User: The target is a DUF2235 domain-containing protein from Microbulbifer.

Target sequence: MTLINNRIPTGKPIRSVVPKNTLAVAGFYGAGGANAGDNRALSALVGELGGSMFGPTEKRRARNYLVQGATHKKSLLLFGYSRGGTSAIKLANILGRMGISLNHLVVFDAHSVFDNRTFQLRYDNVHQAHNFFQRNPRSGGRYGWWGRNPYWGSPLVSTFIQVQQIDFTGNYYKKGIPVSHLNIVRQALASL

Starting minibinder: MSDLTLKEIFIYAAAAGLRREMRAASGSSSPADQEAENREILRILRRRYPGSSPRTLLRKIRRA

Expert: All structures and binding outcomes here are computer predictions, not measurements.

User: The first step changes the binder with A16R, R62A and R63G. Ala16 rests on target Glu48 and Arg63 on target Val17, while Arg62 has no steady partner. How well does it bind afterwards?

Expert: Probably better than before, so this becomes the working design. Arg16, in the first helix, keeps the contact with target Glu48 and adds a hydrogen bond to its backbone. Ala62 and Gly63 only graze the target. The binder shifts, bringing its Asp3, Ile9 and Leu58 against target His127, His104 and Ile14, respectively. A long, positive side chain plausibly suits the acidic glutamate, though the three changes share the credit.

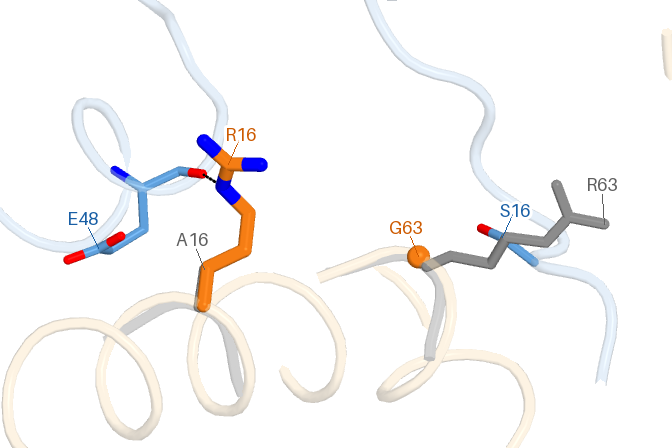
R63G and A16R with target Ser16 and Glu48, the old binder laid onto the new pose, with old side chains gray, new ones orange and target residues blue. In every panel, a dashed line is a polar contact in that particular model; the text goes by what most predictions agree on, which may be fewer bonds.

User: Next come R55E, L58Y and K60R, in the third helix. Arg55 has no lasting contact, Leu58 lies against target Ile8, Pro9 and Ile14, and Lys60 against target Val17. Do these favour or disfavour binding?

Expert: They are predicted to do neither, and the working design stays. Tyr58 keeps target Pro9 and Ile14, Glu55 brushes target Ile8, and Arg60 still meets target Val17. The new side chains seem to cover this loop much as the old ones do.

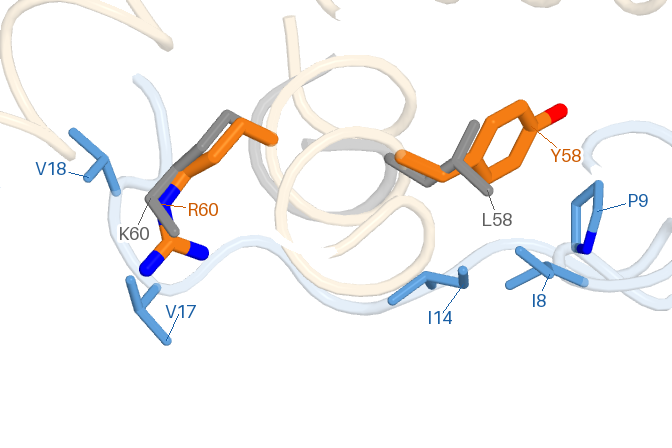
L58Y and K60R with target Ile8, Pro9, Ile14 and Val17.

User: How does binding shift, if at all, with R16A, G17D and E35K? Arg16 hydrogen-bonds to the backbone of target Glu48, which Gly17 skims. Glu35, in the second helix, has no regular partner.

Expert: It shifts sharply downward in the prediction, so the changes are dropped. No reliable bound arrangement emerges. Removing the arginine and adding an aspartate near target Glu48 may turn attraction into repulsion, but neither change is tested alone.

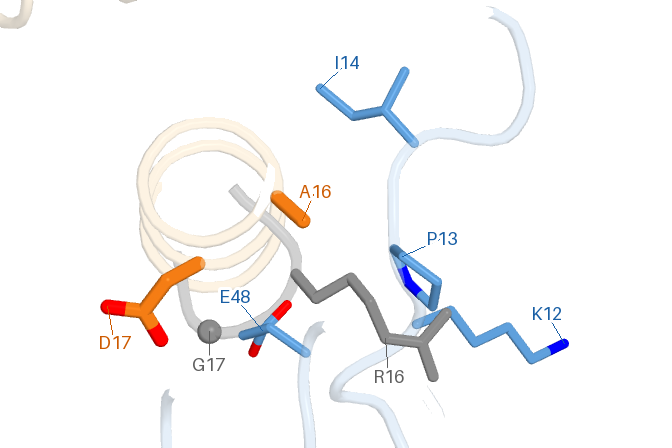
G17D and R16A, with target Lys12, Pro13, Ile14 and Glu48 drawn.

User: Are D3N, F10K and G63A harmful or helpful to the complex? Asp3 hydrogen-bonds to target Asn103 and His127, Phe10 sits against target Leu45, Leu189 and Leu192, and Gly63 just reaches target Ser16.

Expert: Neither; they are modelled as roughly neutral and are not kept. Asn3 loses those hydrogen bonds, and Ala63 has no steady contact. Lys10 stays on target Leu192 and bonds to the backbone of target Leu189. The binder moves, losing its packing on target Val18 but gaining a backbone hydrogen bond from its Ser2 to target Asn103. Gains and losses may cancel.

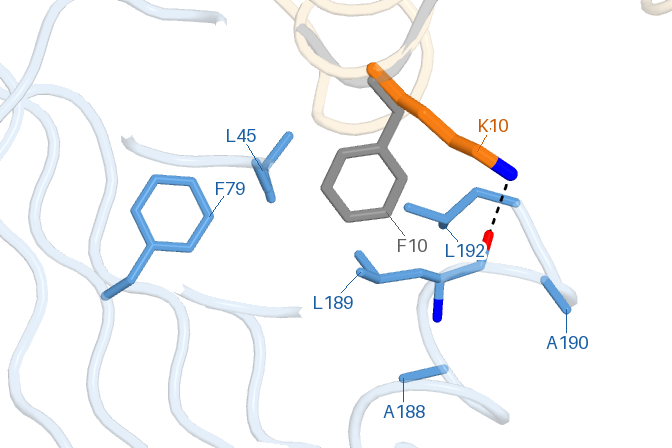
F10K with target Leu45, Phe79, Leu189 and Leu192.

User: In the second helix, Glu35 has no steady partner, and Arg46 lightly touches target Met1, Leu3 and Asn6. Is the variant with E35L and R46N predicted to bind more strongly?

Expert: No, it is predicted to bind more weakly, so the working design stands. Leu35 finds target Pro13 and Ile14, while Asn46 holds nothing. As the binder repositions, its Leu4 and Tyr12 leave target Val18, and its Tyr49 leaves target Leu192. The new hydrophobic contact may come at the cost of a better overall fit.

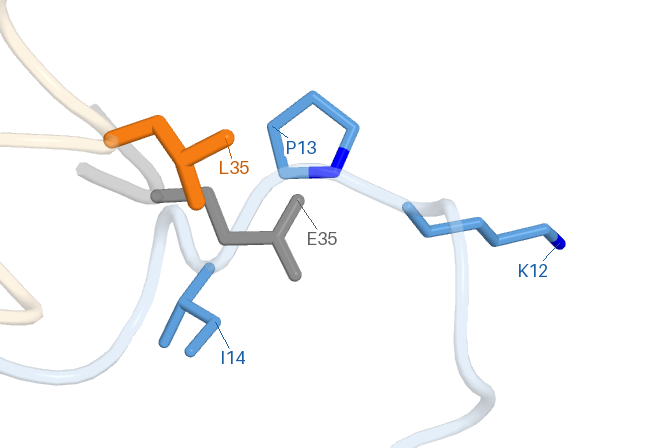
E35L with target Lys12, Pro13 and Ile14, the old binder laid onto the new pose.

User: What's the verdict on L4M and Y12F? Leu4, in the opening loop, touches target Val18 and bonds through its backbone to target Gln128. Tyr12 contacts target Val18 and Leu49.

Expert: Neutral. Predicted binding is about the same, and neither change is carried forward. In a shifted pose, Met4 keeps both interactions and adds target Leu23, while Phe12 retains only target Leu49. Both changes preserve hydrophobic bulk, which probably explains the tolerance.

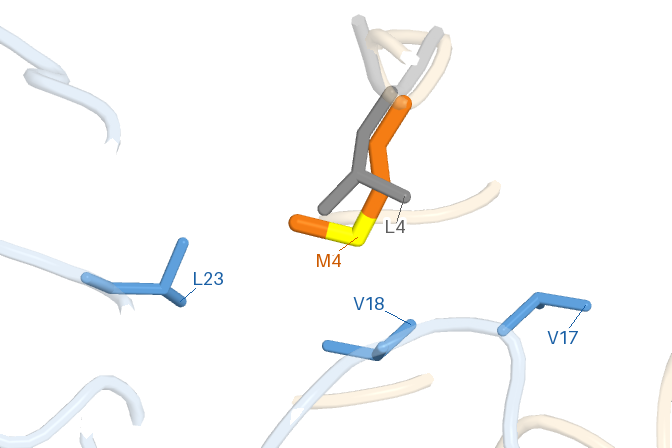
L4M with target Val17, Val18 and Leu23.

User: Leu6 nestles among target Val106, His130, Phe132 and Leu192, and Ile9 among target Leu49, Leu77 and His104. Leu58 covers target Ile8, Pro9 and Ile14. After L6M, I9N and L58F, how well does the binder bind?

Expert: Probably far less well, and the variant is set aside. It has no dependable placement on the target. A polar asparagine facing a largely hydrophobic patch is a likely cause, although reshaping the two leucines could contribute.

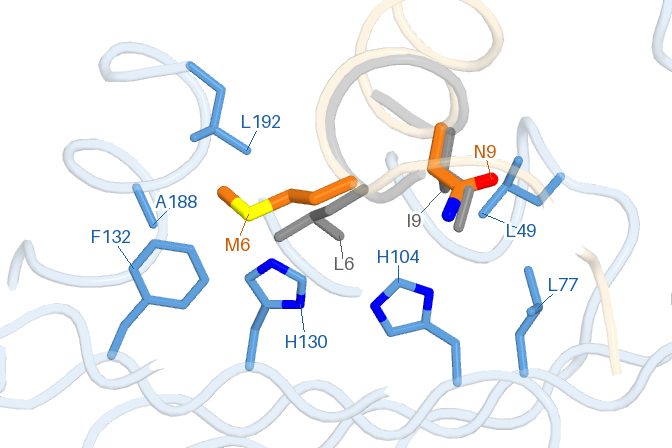
L6M and I9N with target Leu49, Leu77, His130 and Phe132, the variant laid onto the earlier design's pose.

User: Comment on whether F10V and P54D favour or disfavour binding. Phe10 contacts target Leu45, Leu189 and Leu192, and Pro54, in the third helix, contacts target Met1.

Expert: They favour binding in the prediction, and both enter the working design. Val10 keeps only target Leu192, and Asp54 has no stable partner. Contacts are lost, so they don't explain the gain.

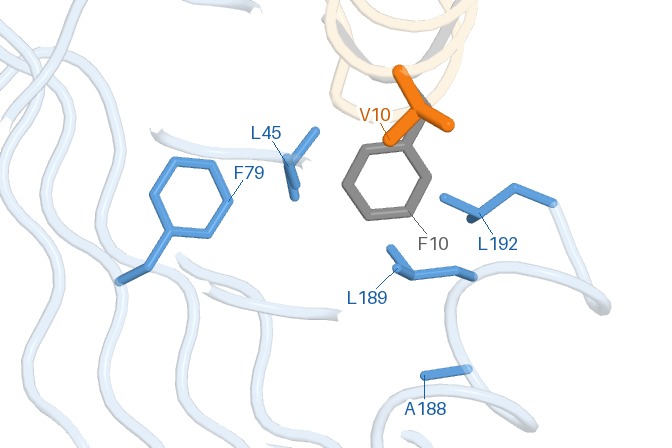
F10V with target Leu45, Phe79, Leu189 and Leu192.

User: Asp3 now only grazes target Asn103, His127 and Gln128, while Ile9 still sits on target Leu49, Leu77 and His104. Can you tell me how binding shifts, if at all, with D3N and I9R?

Expert: Predicted binding falls steeply, so neither is adopted. The binder finds no convincing position. D3N also appears in an earlier neutral step, which points toward Arg9: a large, charged group would be costly to bury against the target's leucines.

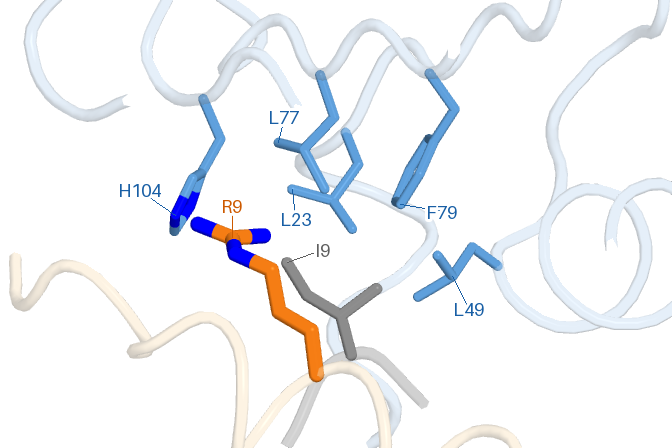
I9R with target Leu23, Leu49, Leu77, Phe79 and His104.

User: Are R46M and R59G harmful or helpful? Arg46 currently has no steady contact, and Arg59, in the third helix, lies along target Ile14 and Val17.

Expert: Harmful, as modelled, and the working design is unchanged. Neither new residue holds the target, and binder Arg16 loses its packing against target Glu48. Glycine removes the side chain lying along the target's loop and may also loosen the helix, though its effect isn't isolated.

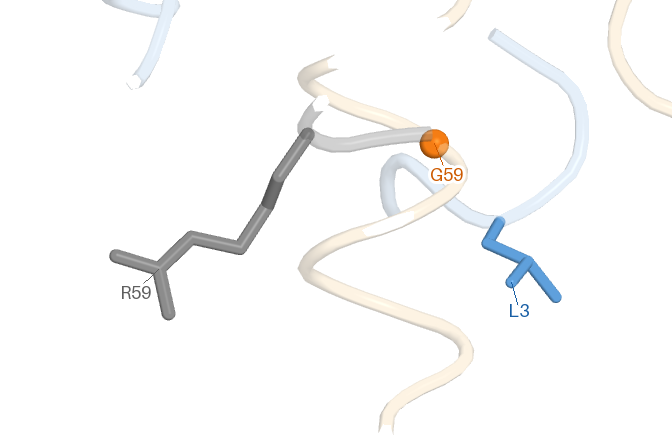
R59G with target Leu3, the old binder laid onto the new pose.

User: Val10 touches target Leu192, and Ala62 skims target Ile14 and Ser16. Is the variant with V10S and A62Y predicted to bind more strongly?

Expert: No, its computed binding is comparable, so it isn't kept. Ser10 still meets target Leu192, and Tyr62 settles on target Pro13 and Ile14. Binder Asp3 gains packing on target Asn103, while binder Arg16 loses it on target Glu48. The added aromatic contact may merely offset losses elsewhere.

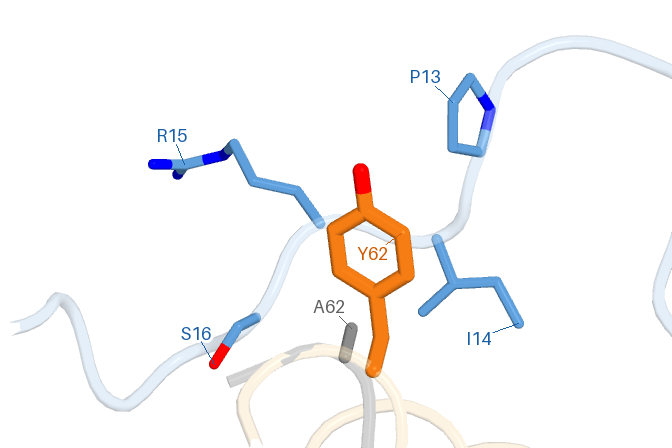
A62Y with target Pro13, Ile14, Arg15 and Ser16.

User: What's the verdict on M1Q, V10F and Y12R? Binder Met1 rests on target Thr22, Val10 on target Leu192, and Tyr12 on target Val18 and Leu49.

Expert: Unfavourable, with much weaker predicted binding, so all three are dropped. Phe10 regains target Leu45 and Leu189, but Gln1 and Arg12 make only glancing contacts, and the binder shifts, taking its Leu4 off target Val18. Earlier working designs accommodate Phe10, so trading the ring at position 12 for a charge seems the likelier problem.

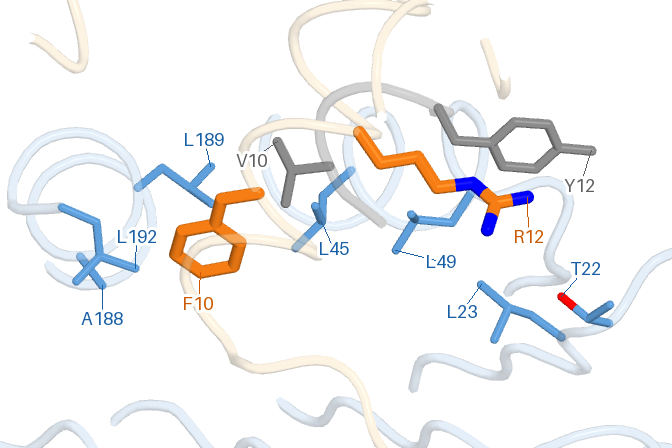
V10F and Y12R with target Thr22, Leu23, Leu45, Leu49 and Leu192.

User: Thr5, just before the first helix, brushes target His104 and Gln128. Arg39, in the second helix, has no regular partner. After T5Q and R39H, how well does the binder bind?

Expert: Probably much less well, and the working design stays. No trustworthy complex emerges, which the sparse old contacts don't explain. Threonine often caps the start of a helix, so Thr5 might have a structural role.

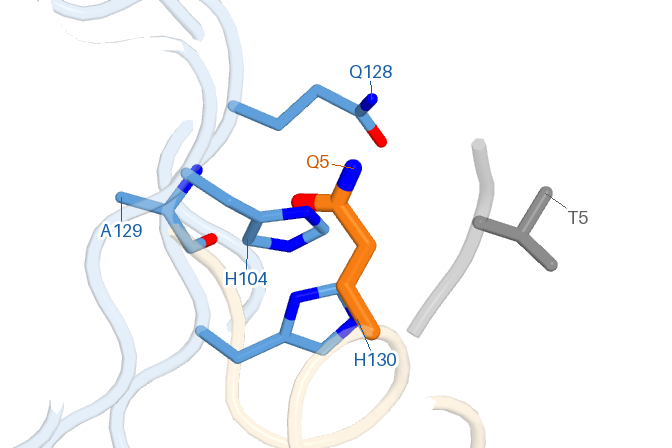
T5Q with target His104, Gln128 and His130, the variant laid onto the earlier design's pose.

User: Do T5F, R16Y and L58A favour or disfavour binding? Thr5 lightly touches target His104 and Gln128, Arg16 bonds to the backbone of target Glu48, and Leu58 contacts target Ile8 and Ile14.

Expert: They are expected to disfavour it strongly and are discarded. The binder's placement is too uncertain to assign contacts. Three parts of the interface change together, so crowding at position 5, lost charge at 16 and lost bulk at 58 are all candidates.

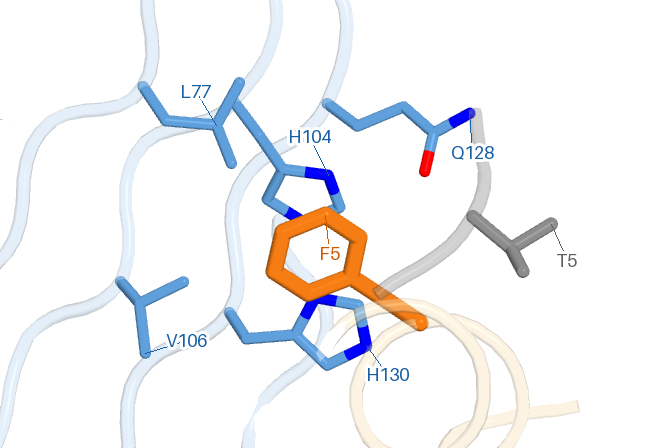
T5F with target Leu77, His104, Val106, Gln128 and His130.

User: How does binding shift, if at all, with Y12M and R16E? Tyr12 leans on target Val18 and Leu49, and Arg16 holds target Glu48.

Expert: It shifts far downward in the prediction, and neither is retained. The binder moves: Met12 has no steady contact, Glu16 bonds to target Ser75 instead, and Leu4 leaves target Val18. Repulsion from target Glu48 plausibly compounds the loss of the aromatic ring.

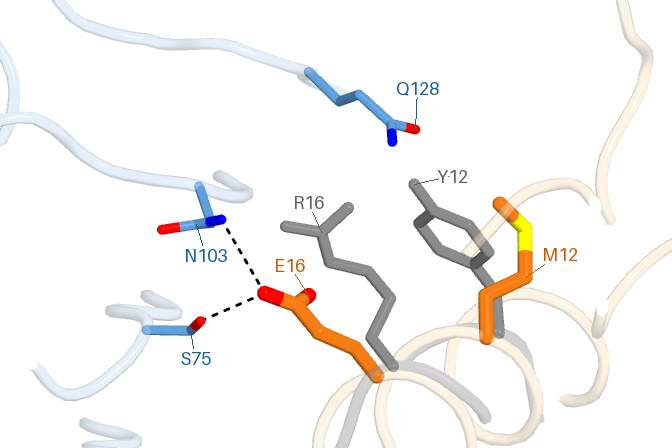
R16E and Y12M with target Ser75, Asn103 and Gln128, the old binder laid onto the new pose.

User: Are T5Y and N38L harmful or helpful? Thr5 grazes target His104 and Gln128, and Asn38, in the second helix, has no lasting contact.

Expert: Very harmful, by prediction, so the working design stands. There is no reliable pose to inspect. Every step replacing Thr5 with something larger has this result, suggesting that its small size or helix capping matters, though each includes other changes.

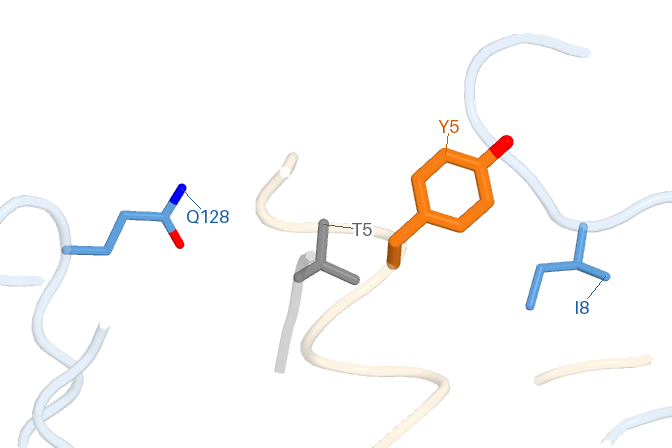
T5Y, with target Ile8 and Gln128 drawn.

User: What's the verdict on V10L and K60L? Val10 contacts target Leu192, and Lys60 contacts target Val17.

Expert: Favourable: predicted binding improves, and both join the working design. Leu10 reaches target Leu45, Leu189 and Leu192, while Leu60 stays on target Val17. Binder Arg59 gains a backbone-to-backbone hydrogen bond with that valine, Tyr12 adds target Leu23, and Ala13 adds target Glu48, though Lys7 leaves target Leu192. Leucine may offer phenylalanine's reach with less bulk at position 10, and a better hydrophobic match than lysine at 60. Their contributions can't be separated.

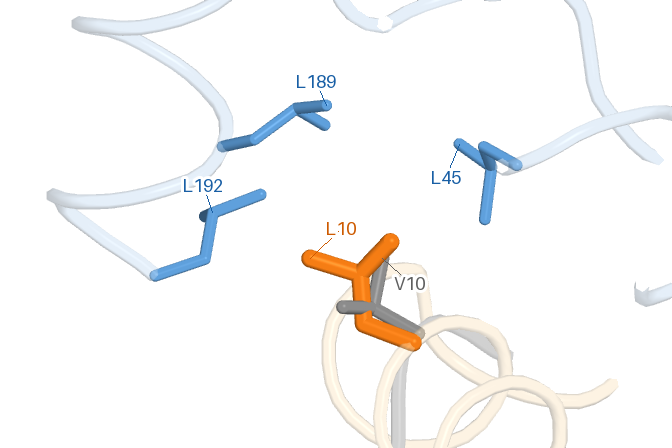
V10L with target Leu45, Leu189 and Leu192.

User: Which design is best overall?

Expert: The current working design, carrying F10L, A16R, P54D, K60L, R62A and R63G. It is predicted to bind far better than the start, with a confidently modelled interface.

Its sequence: MSDLTLKEILIYAAARGLRREMRAASGSSSPADQEAENREILRILRRRYPGSSDRTLLRLIAGA

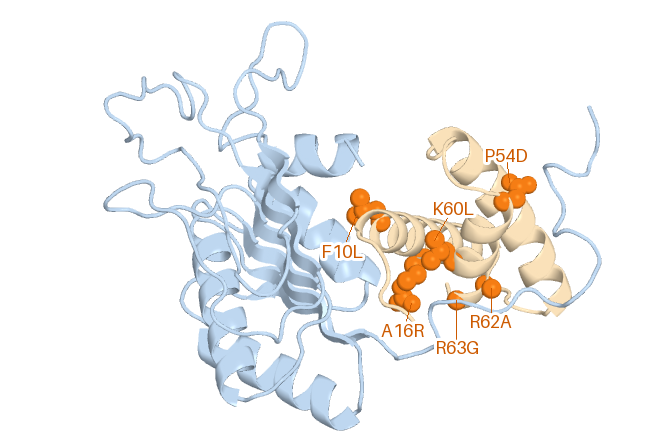
The whole final complex, with the target pale blue, the binder pale orange and side chains that differ from the start as orange spheres.

User: What does this target want from a binder?

Expert: The predictions favour a hydrophobic face on the binder's first helix: Leu6 against target Val106, His130 and Phe132, Ile9 against target Leu49 and Leu77, and an aromatic ring at position 12 near target Leu49. Position 10 is more tolerant, with leucine in the best design spanning target Leu45, Leu189 and Leu192.

Polar contacts flank that face. Binder Arg16 bonds to the backbone of target Glu48, and binder Arg20 forms a salt bridge with its side chain. At the other end, binder Asp3 bonds to target Asn103 and His127, and the Leu4 backbone to target Gln128. In the third helix, Leu58, Arg59 and Leu60 supply nonpolar surface for target Ile8, Ile14 and Val17.

The predictions argue against polar or charged residues at binder position 9, acidic ones at 16 or 17, larger ones at 5, glycine at 59 and losing the ring at 12. Each of these preferences is inferred from changes made in combination.